# Antibody Fv mutants against Dnd system-associated protein 4

The starting design was a 223-residue antibody Fv directed at Dnd system-associated protein 4 from Gammaproteobacteria.

Target sequence: MVDRVRKPAKHTDTLNFLKDDVGIFASYKDALVFAAALGFSRGKSVEFDKSSEPIPLSVFRGEYDEAFMNILALFEHKDSGYLEPEGEKFDAKIKLFEEYACGGLEIIKNTIIDPGLDAQGELIRLILDEEAKHTIIDDITALGA

Starting design: VH: QVQLQESGPGLVKPSETLSLTCTVSGFPVRSILWHWVRQAPGKGLEWLGVIDFLGKTKYNTPFTSRLTISVDTSKNQFSLKLSSVTAADTAVYYCARFNIRDKYHWGQGTLVTVSS VL: EIVLTQSPDFQSVTPKEKVTITCRASQSVYSILHWYQQKPDQSPKLLIKHASTLASGIPSRFSGSGSGTDFTLTINSLEAEDAATYYCQQFISIPPTFGQGTKLEIK

Modelled complex:
């Protein structure tokens, strides 16, 4: 049974930029959830082999986090068996989340970070313009609270 | 805890290159954004530039031809070089770390005087 | 480039009075505007982050308000130790920019 969420090793620098350099996200978990939402929104899912230090699945216990993973699996597979708390479909749901997060990280790197213009400003505008991202906006507003 | 300390010559002759180093303790220098800011005597704060985790730099427009920011990971330091200095470059120079969320660290500052 | 304009440039103030300093941005910075205090020969010290959040260790007589383009720093009962120069700073994007500063002196 999967008990950890992998982070794509090839995007370690992008994750550190989001969490530490810009500082929008308080944790790697929050950065991964945003990246997975972006990958899903843009229809981009990317397989990867090598993981950096994985995140315990227990870190994803928030109602939003679990609901999002469930929504991804239901949209992709249309099978409520993916809501079961363990098993092969559960493991596949976690893998689906990881691959959408990898896709989102690739979008961020290629379209926001690597162009080298105003990566921080572009990222903030992306997050603030997302209507479904009220939780992320609230976190930015409460920075250092 | 992250600490920043500027070091370098306090006096630089006109037309020469001003060279400063910021020593970082408590955090790897390669992993986040690092800024240089200066303040001429009696004047306001002036942002000079930044280096990111990819080694890319962005400089304030008036300094693009004279300013170089670099990183030395083996010494956990980042550096500033400002070429062709004049008396107008006399200032206190700060290294700094900012992020949006919660990091606002300034070095102690070092005065550099440009004088014959 | 986002220009921050402070007002006033200078103010001479009697202890215990209320002081108001304004900062106007040339375009919206949302709430990502910070206030610093700088005393002579010292590094800038963060007072207020994100327009209105008091930084750790800062006395409650300091407060901030505003969003978008118009921001205010208030000192409700000025103390002698508050004589300093005050700067607003935006960091919504790179480059960060600073207001020109407001110098407060004690009468």
């Amino acid at each position: 049974m999967v008990d950890r969420v992998r982070k794509p090793a090839k995007h370690t620098d992008t994750l550190n930029f989001l969490k530490d350099d810009v500082g929008i996200f308080a944790s790697y978990k929050d950065a991964l959830v945003f990246a997975a939402a972006l990958g899903f929104s843009r229809g981009k899912s990317v397989e990867f082999d090598k993981s950096s230090e994985p995140i315990p699945l227990s870190v994803f216990r928030g109602e939003y986090d679990e609901a999002f993973m469930n929504i991804l699996a239901l949209f992709e597979h249309k099978d409520s068996g993916y809501l079961e708390p363990e098993g092969e479909k559960f493991d596949a749901k976690i893998k689906l989340f990881e691959e959408y997060a990898c896709g989102g990280l690739e979008i961020i790197k290629n379209t926001i970070i690597d162009p080298g213009l105003d990566a921080q400003g572009e990222l903030i505008r992306l997050i603030l313009d997302e209507e479904a991202k009220h939780t992320i906006i609230d976190d930015i507003t409460a920075l250092g609270a | 805890q992250v600490q920043l300390q500027e070091s370098g010559p306090g006096l630089v002759k006109p037309s020469e290159t001003l060279s400063l180093t910021c020593t970082v303790s408590g955090f790897p220098v390669r992993s986040i954004l690092w800024h240089w800011v200066r303040q001429a005597p009696g004047k306001g704060l002036e942002w000079l530039g930044v280096i990111d985790f990819l080694g890319k730099t962005k400089y304030n427009t008036p300094f693009t031809s004279r300013l170089t920011i670099s990183v030395d990971t083996s010494k956990n330091q980042f550096s500033l070089k400002l070429s062709s200095v004049t008396a107008a470059d006399t200032a206190v120079y700060y290294c700094a770390r900012f992020n949006i969320r919660d990091k606002y660290h300034w070095g102690q500052g070092t005065l550099v005087t440009v004088s014959s | 480039e986002i220009v921050l304009t402070q007002s006033p440039d200078f103010q001479s103030v009697t202890p215990k009075e209320k002081v108001t300093i304004t900062c106007r941005a040339s375009q919206s910075v949302y709430s990502i505007l910070h206030w610093y205090q700088q005393k002579p020969d010292q590094s800038p010290k963060l007072l207020i982050k994100h327009a209105s959040t008091l930084a750790s260790g800062i006395p409650s007589r300091f407060s901030g308000s505003g969003s978008g383009t118009d921001f205010t720093l208030t000192i409700n009962s000025l103390e002698a130790e508050d004589a300093a120069t005050y700067y607003c700073q935006q960091f919504i994007s790179i480059p960060p920019t600073f207001g020109q500063g407001t110098k407060l002196e004690i009468k």

All structures and binding outcomes described here were computed, not measured. Numbering runs sequentially along each chain, and binder residues are marked VH or VL.

The Fv sat across two stretches of the target. VH covered the helix carrying target D13 to V22 and the loop after it, while VH K56 reached the backbone of target I113 and D114. VL lay along the second stretch, from the loop residue D118 into the helix carrying Q120, I124 and L128. VH I100 bridged both stretches.

## VL I94M

The binder bearing VL I94M was predicted to stick to the target less well than the starting design. In CDR-L3, the isoleucine had hydrogen-bonded through its backbone to target D118, but the mutant could not be placed reliably. Methionine has the same backbone atoms, so the branched side chain may have helped hold the loop in shape.

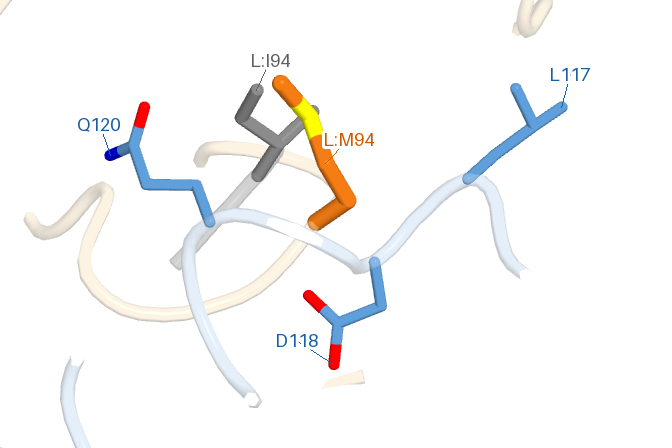
VL I94M beside target L117, D118 and Q120, with the old side chain gray, the new one orange and target residues blue. Each close-up shows one of several predicted models, with close polar atoms joined by dashes; a bond that most other predictions lack is treated as absent in the text.

## VH D102P

Against the starting design, VH D102P was predicted to make a poorer binder. This CDR-H3 aspartate had no lasting contact with the target, and the mutant's position was uncertain, so contacts did not explain the result. Proline may have constrained the loop unfavorably.

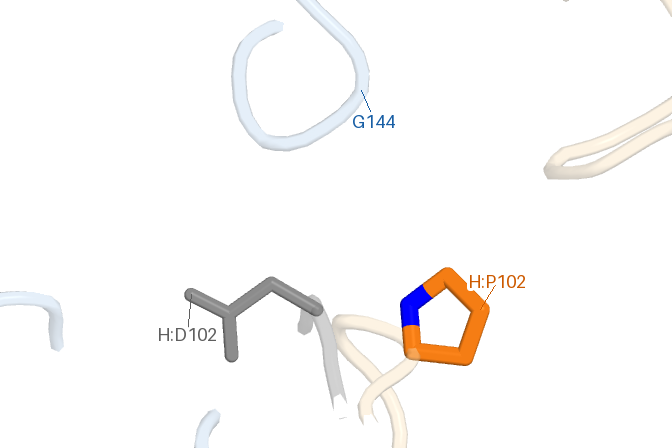
VH D102P, shown with target G144.

## VH R101F

With VH R101F in place, the modelled binder underperformed the starting design. The CDR-H3 arginine had rested against target G23 and A26, whereas phenylalanine gave no dependable arrangement. A rigid, uncharged ring may have suited this target loop less than a flexible, charged chain.

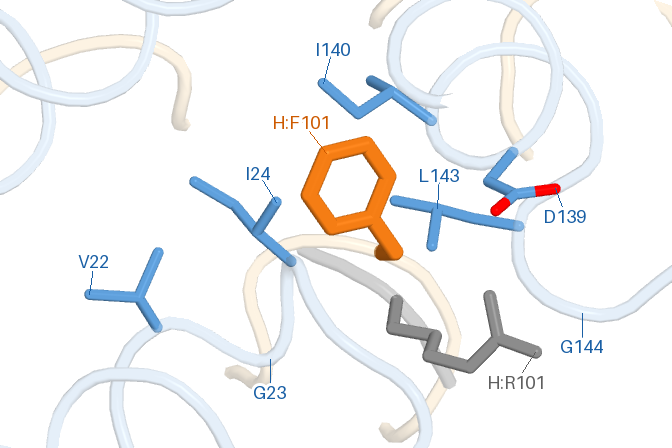
VH R101F laid onto the earlier design's pose, with target V22, G23, I24, D139, I140, L143 and G144.

## VH I100Y

In simulations of the complex, VH I100Y was predicted to bind less favorably than the starting design. This CDR-H3 isoleucine had shared a backbone hydrogen bond with target V22 and nestled against V22, Q120 and I124. The tyrosine's contacts could not be assigned, but its ring was plausibly too bulky for the space.

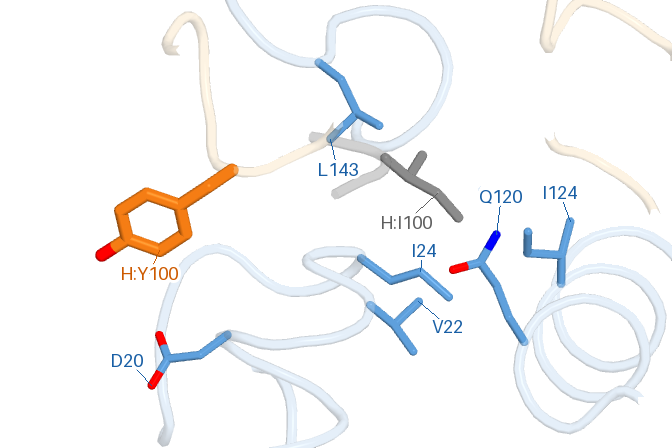
VH I100Y overlaid on the earlier pose, among target D20, V22, I24, Q120, I124 and L143.

## VL F91R

The Fv carrying VL F91R was expected to hold the target more weakly than the starting design. The CDR-L3 phenylalanine had leaned on target Q120 and hydrogen-bonded to it through its backbone. No clear binding mode emerged with arginine, perhaps because a flexible, charged chain could not supply the ring's support.

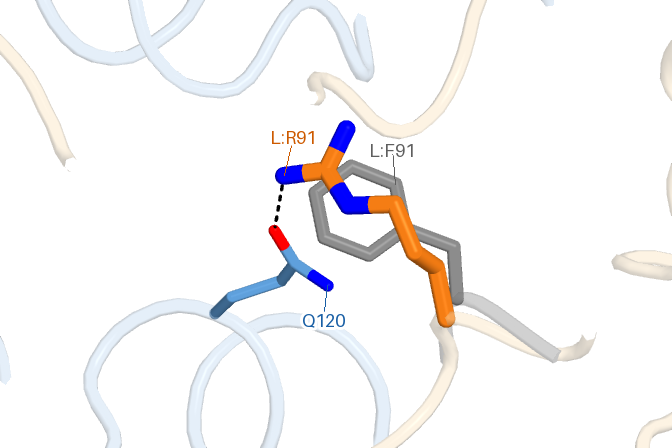
VL F91R next to target Q120.

## VL I92M

Relative to the starting design, VL I92M left predicted binding about the same. In CDR-L3, isoleucine had touched target I124, and methionine extended that contact to G121 and R125. However, the backbone hydrogen bond from VL I94 to target D118 disappeared, possibly cancelling the gain. The mutation was not kept.

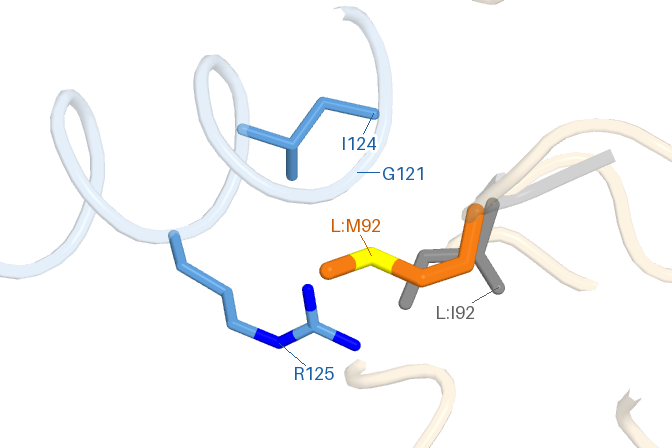
VL I92M with target G121, I124 and R125.

## VH K56V

With VH K56V, the binder fell behind the starting design in the predictions. The CDR-H2 lysine had hydrogen-bonded to the backbone of target I113 and D114, while the mutant had no trustworthy placement. Valine is short and lacks a side-chain donor, which probably accounted for the loss.

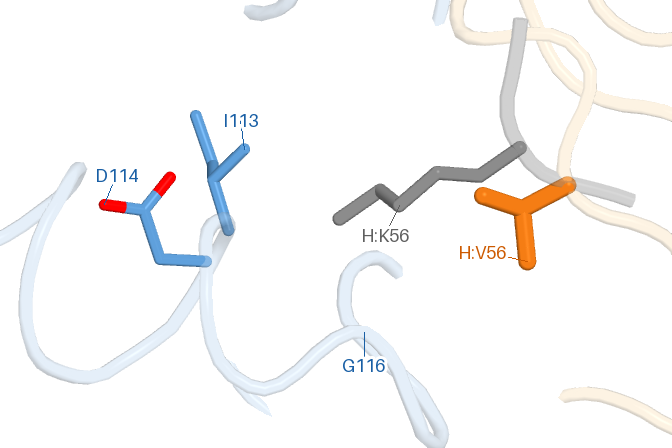
VH K56V near target I113, D114 and G116.

## VH I100E

In the modelled complex, VH I100E was predicted to bind less favorably than the starting design. Isoleucine's fit against target V22, Q120 and I124 gave way to an uncertain arrangement. Burying a charge beside valine and isoleucine was probably costly. Together with the tyrosine result, this suggested a preference for a compact, nonpolar side chain.

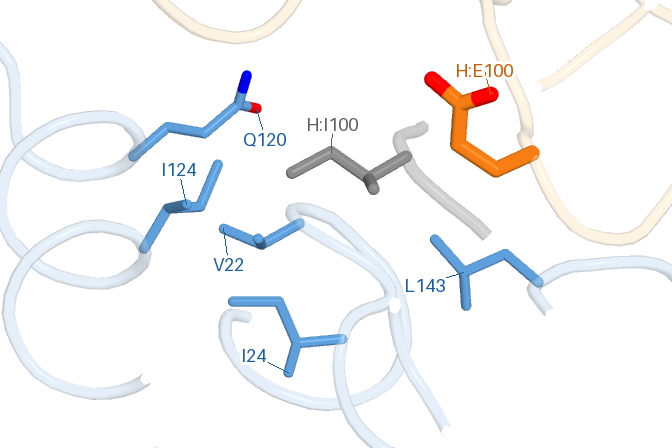
VH I100E superimposed on the earlier pose, with target V22, I24, Q120, I124 and L143.

## VL P96Y

The binder bearing VL P96Y was predicted to stick better than the starting design and became the best design so far. The CDR-L3 proline had made no consistent target contact. Tyrosine grazed target D118 and Q120, and VL I94 gained packing against D118. The longer side chain may have filled a gap, or removing proline may have let the loop settle closer.

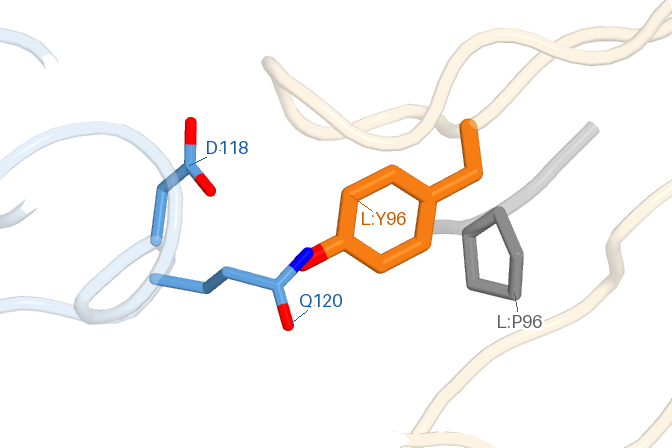
VL P96Y beside target D118 and Q120.

## VL I92L

Against the best design so far, VL I92L was predicted to make a better binder, and it was carried forward with VL P96Y. Leucine retained isoleucine's contact with target I124 and added R125, whose long side chain offers nonpolar surface. Methionine had also reached R125 without a net benefit, so shape may have mattered more than reach, although that mutant lacked VL Y96.

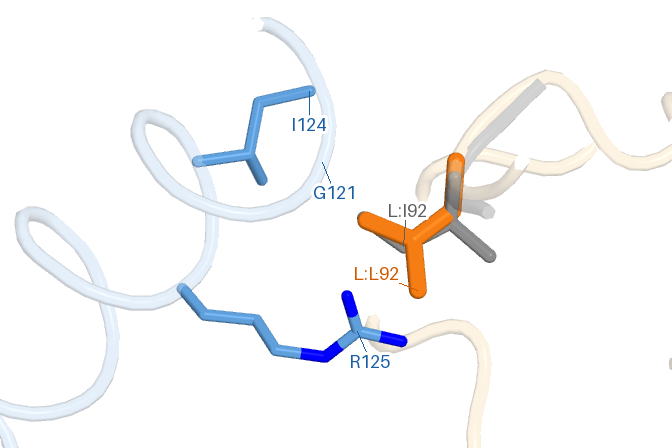
VL I92L alongside target G121, I124 and R125.

## VH N99A

With VH N99A in place, predicted binding fell far below that of the best design so far. The CDR-H3 asparagine had hydrogen-bonded to the backbone of target D20 and lain against V22. The mutant found no convincing position, probably in part because a methyl group cannot make that bond.

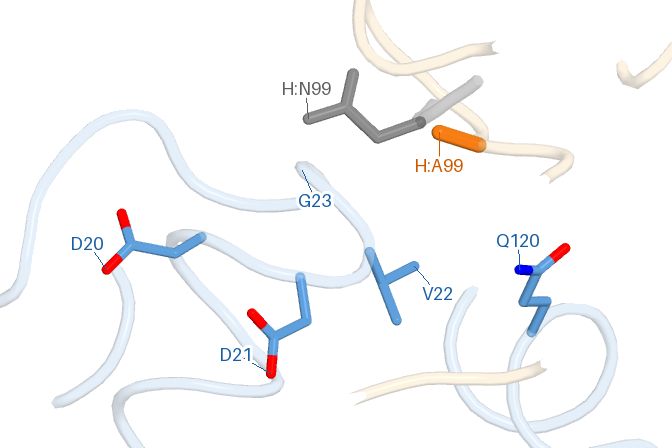
VH N99A with target D20, D21, V22, G23 and Q120.

## VH N99H

In simulations, VH N99H was predicted to bind much less favorably than the best design so far. No reliable contacts emerged to replace asparagine's with target D20 and V22. Histidine can donate a hydrogen bond, so the result suggested that size and geometry mattered as well as polarity.

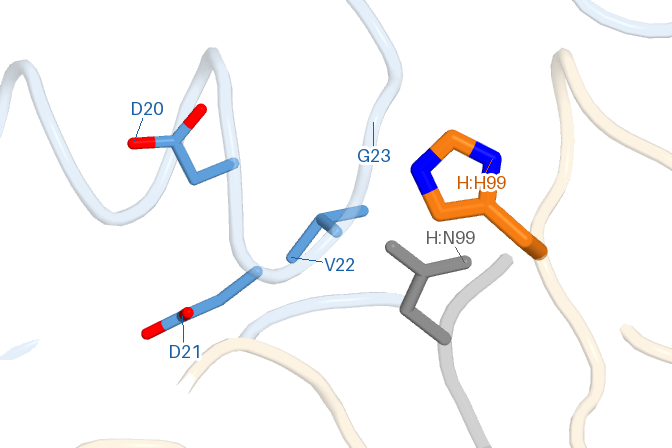
VH N99H near target D20, D21, V22 and G23.

## VL Y30F

The Fv carrying VL Y30F was expected to stick about as well as the best design so far. The CDR-L1 tyrosine had by now contacted target R125 and L128, and phenylalanine kept only L128. The hydroxyl and the R125 contact therefore seemed to contribute little. Tyrosine was retained.

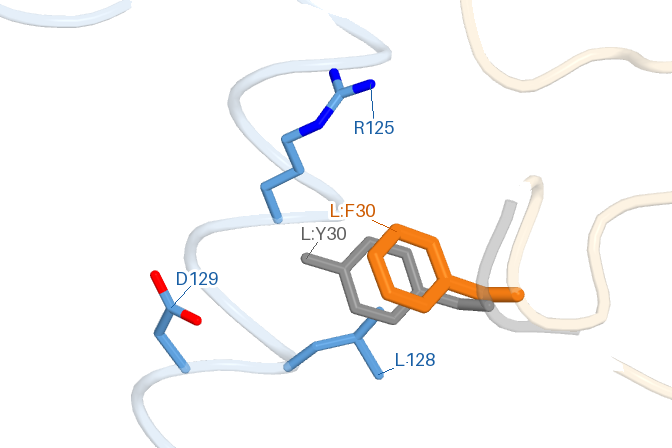
VL Y30F beside target R125, L128 and D129.

## VH I32G

Compared with the best design so far, VH I32G gave a better predicted binder and joined the two retained VL mutations. The CDR-H1 isoleucine had only brushed target D20 and D21, whereas glycine hydrogen-bonded to D21 through its backbone. VH L33 gained contact with target V22, while VH F53 lost its contact with D21. Removing the side chain may have let the loop approach the helix more closely.

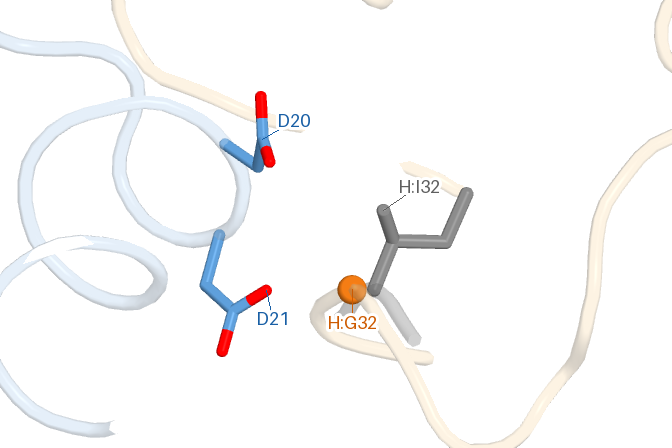
VH I32G next to target D20 and D21.

## VH N99A

With VH N99A introduced into the updated design, the modelled binder fell far short of the best design so far. Asparagine had still bonded to the backbone of target D20 and touched V22 and G23, and the alanine mutant again lacked a dependable placement. The new CDR-H1 hydrogen bond apparently could not compensate.

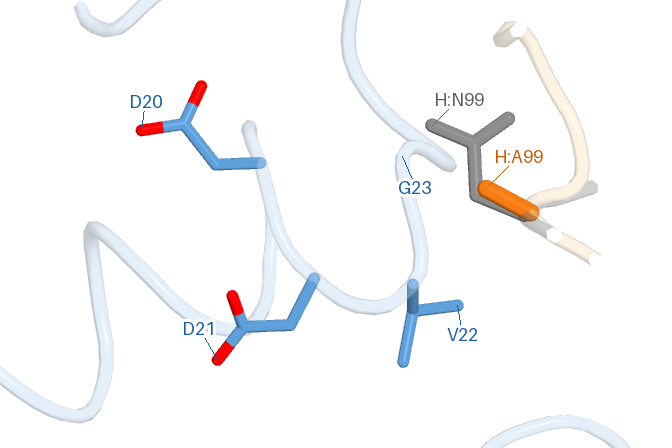
VH N99A among target D20, D21, V22 and G23.

## VH N99W

In the computed complex, VH N99W was expected to bind far less favorably than the best design so far. Asparagine had fitted against target D20, V22 and G23, but tryptophan's contacts remained unresolved. Its large ring probably could neither fit nor reproduce the hydrogen bond.

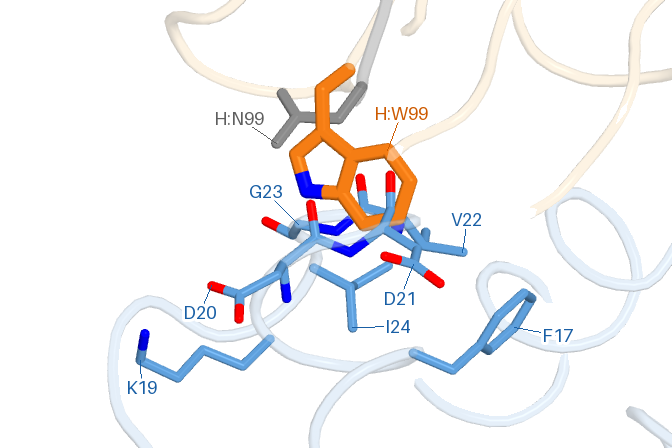
VH N99W laid onto the earlier pose, with target F17 and K19 through I24.

## The final design

The best design overall combined VL P96Y, VL I92L and VH I32G, and its predicted binding was far better than that of the start.

Final design: VH: QVQLQESGPGLVKPSETLSLTCTVSGFPVRSGLWHWVRQAPGKGLEWLGVIDFLGKTKYNTPFTSRLTISVDTSKNQFSLKLSSVTAADTAVYYCARFNIRDKYHWGQGTLVTVSS VL: EIVLTQSPDFQSVTPKEKVTITCRASQSVYSILHWYQQKPDQSPKLLIKHASTLASGIPSRFSGSGSGTDFTLTINSLEAEDAATYYCQQFLSIPYTFGQGTKLEIK

Its interface was modelled with moderate confidence. VL Y96 now hydrogen-bonded to target Q120, and VL S93 to target R125. VH K58 bonded to the backbone of target G116 and rested on L117. These contacts could not be credited to any single mutation.

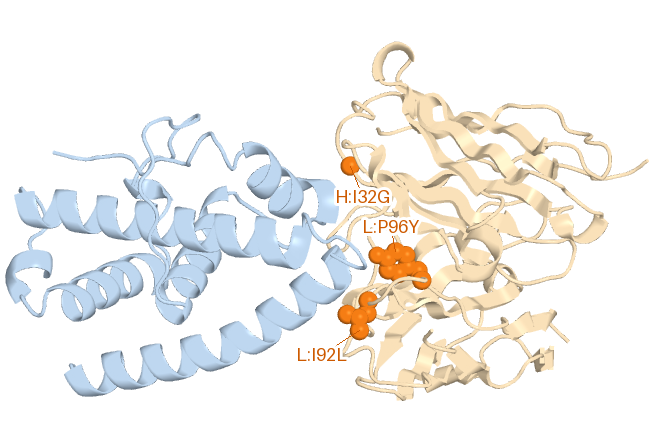
The whole final complex, with the target pale blue, the binder pale orange and side chains that differ from the start as orange spheres.

## What this target wants from a binder

The predictions favored hydrogen bonds to the target's backbone, flanked by well-fitted nonpolar side chains. VH N99, at target D20, was the most sensitive position tested: alanine, histidine and tryptophan all brought large losses. Beside it, the models preferred the compact, hydrophobic VH I100 between target V22 and I124, and the flexible VH R101 over target G23 and A26. They also preferred a long donor, VH K56, at target I113 and D114, and glycine at VH 32 next to target D21.

Along target D118 to L128, the predictions favored aromatic VL F91 and Y96 around Q120, branched VL I94 at D118, and VL L92 against I124 and R125. Either tyrosine or phenylalanine served at VL 30.

They argued against replacing VH N99, adding bulk or negative charge at VH 100, and placing phenylalanine at VH 101, proline at VH 102, valine at VH 56, arginine at VL 91 or methionine at VL 94.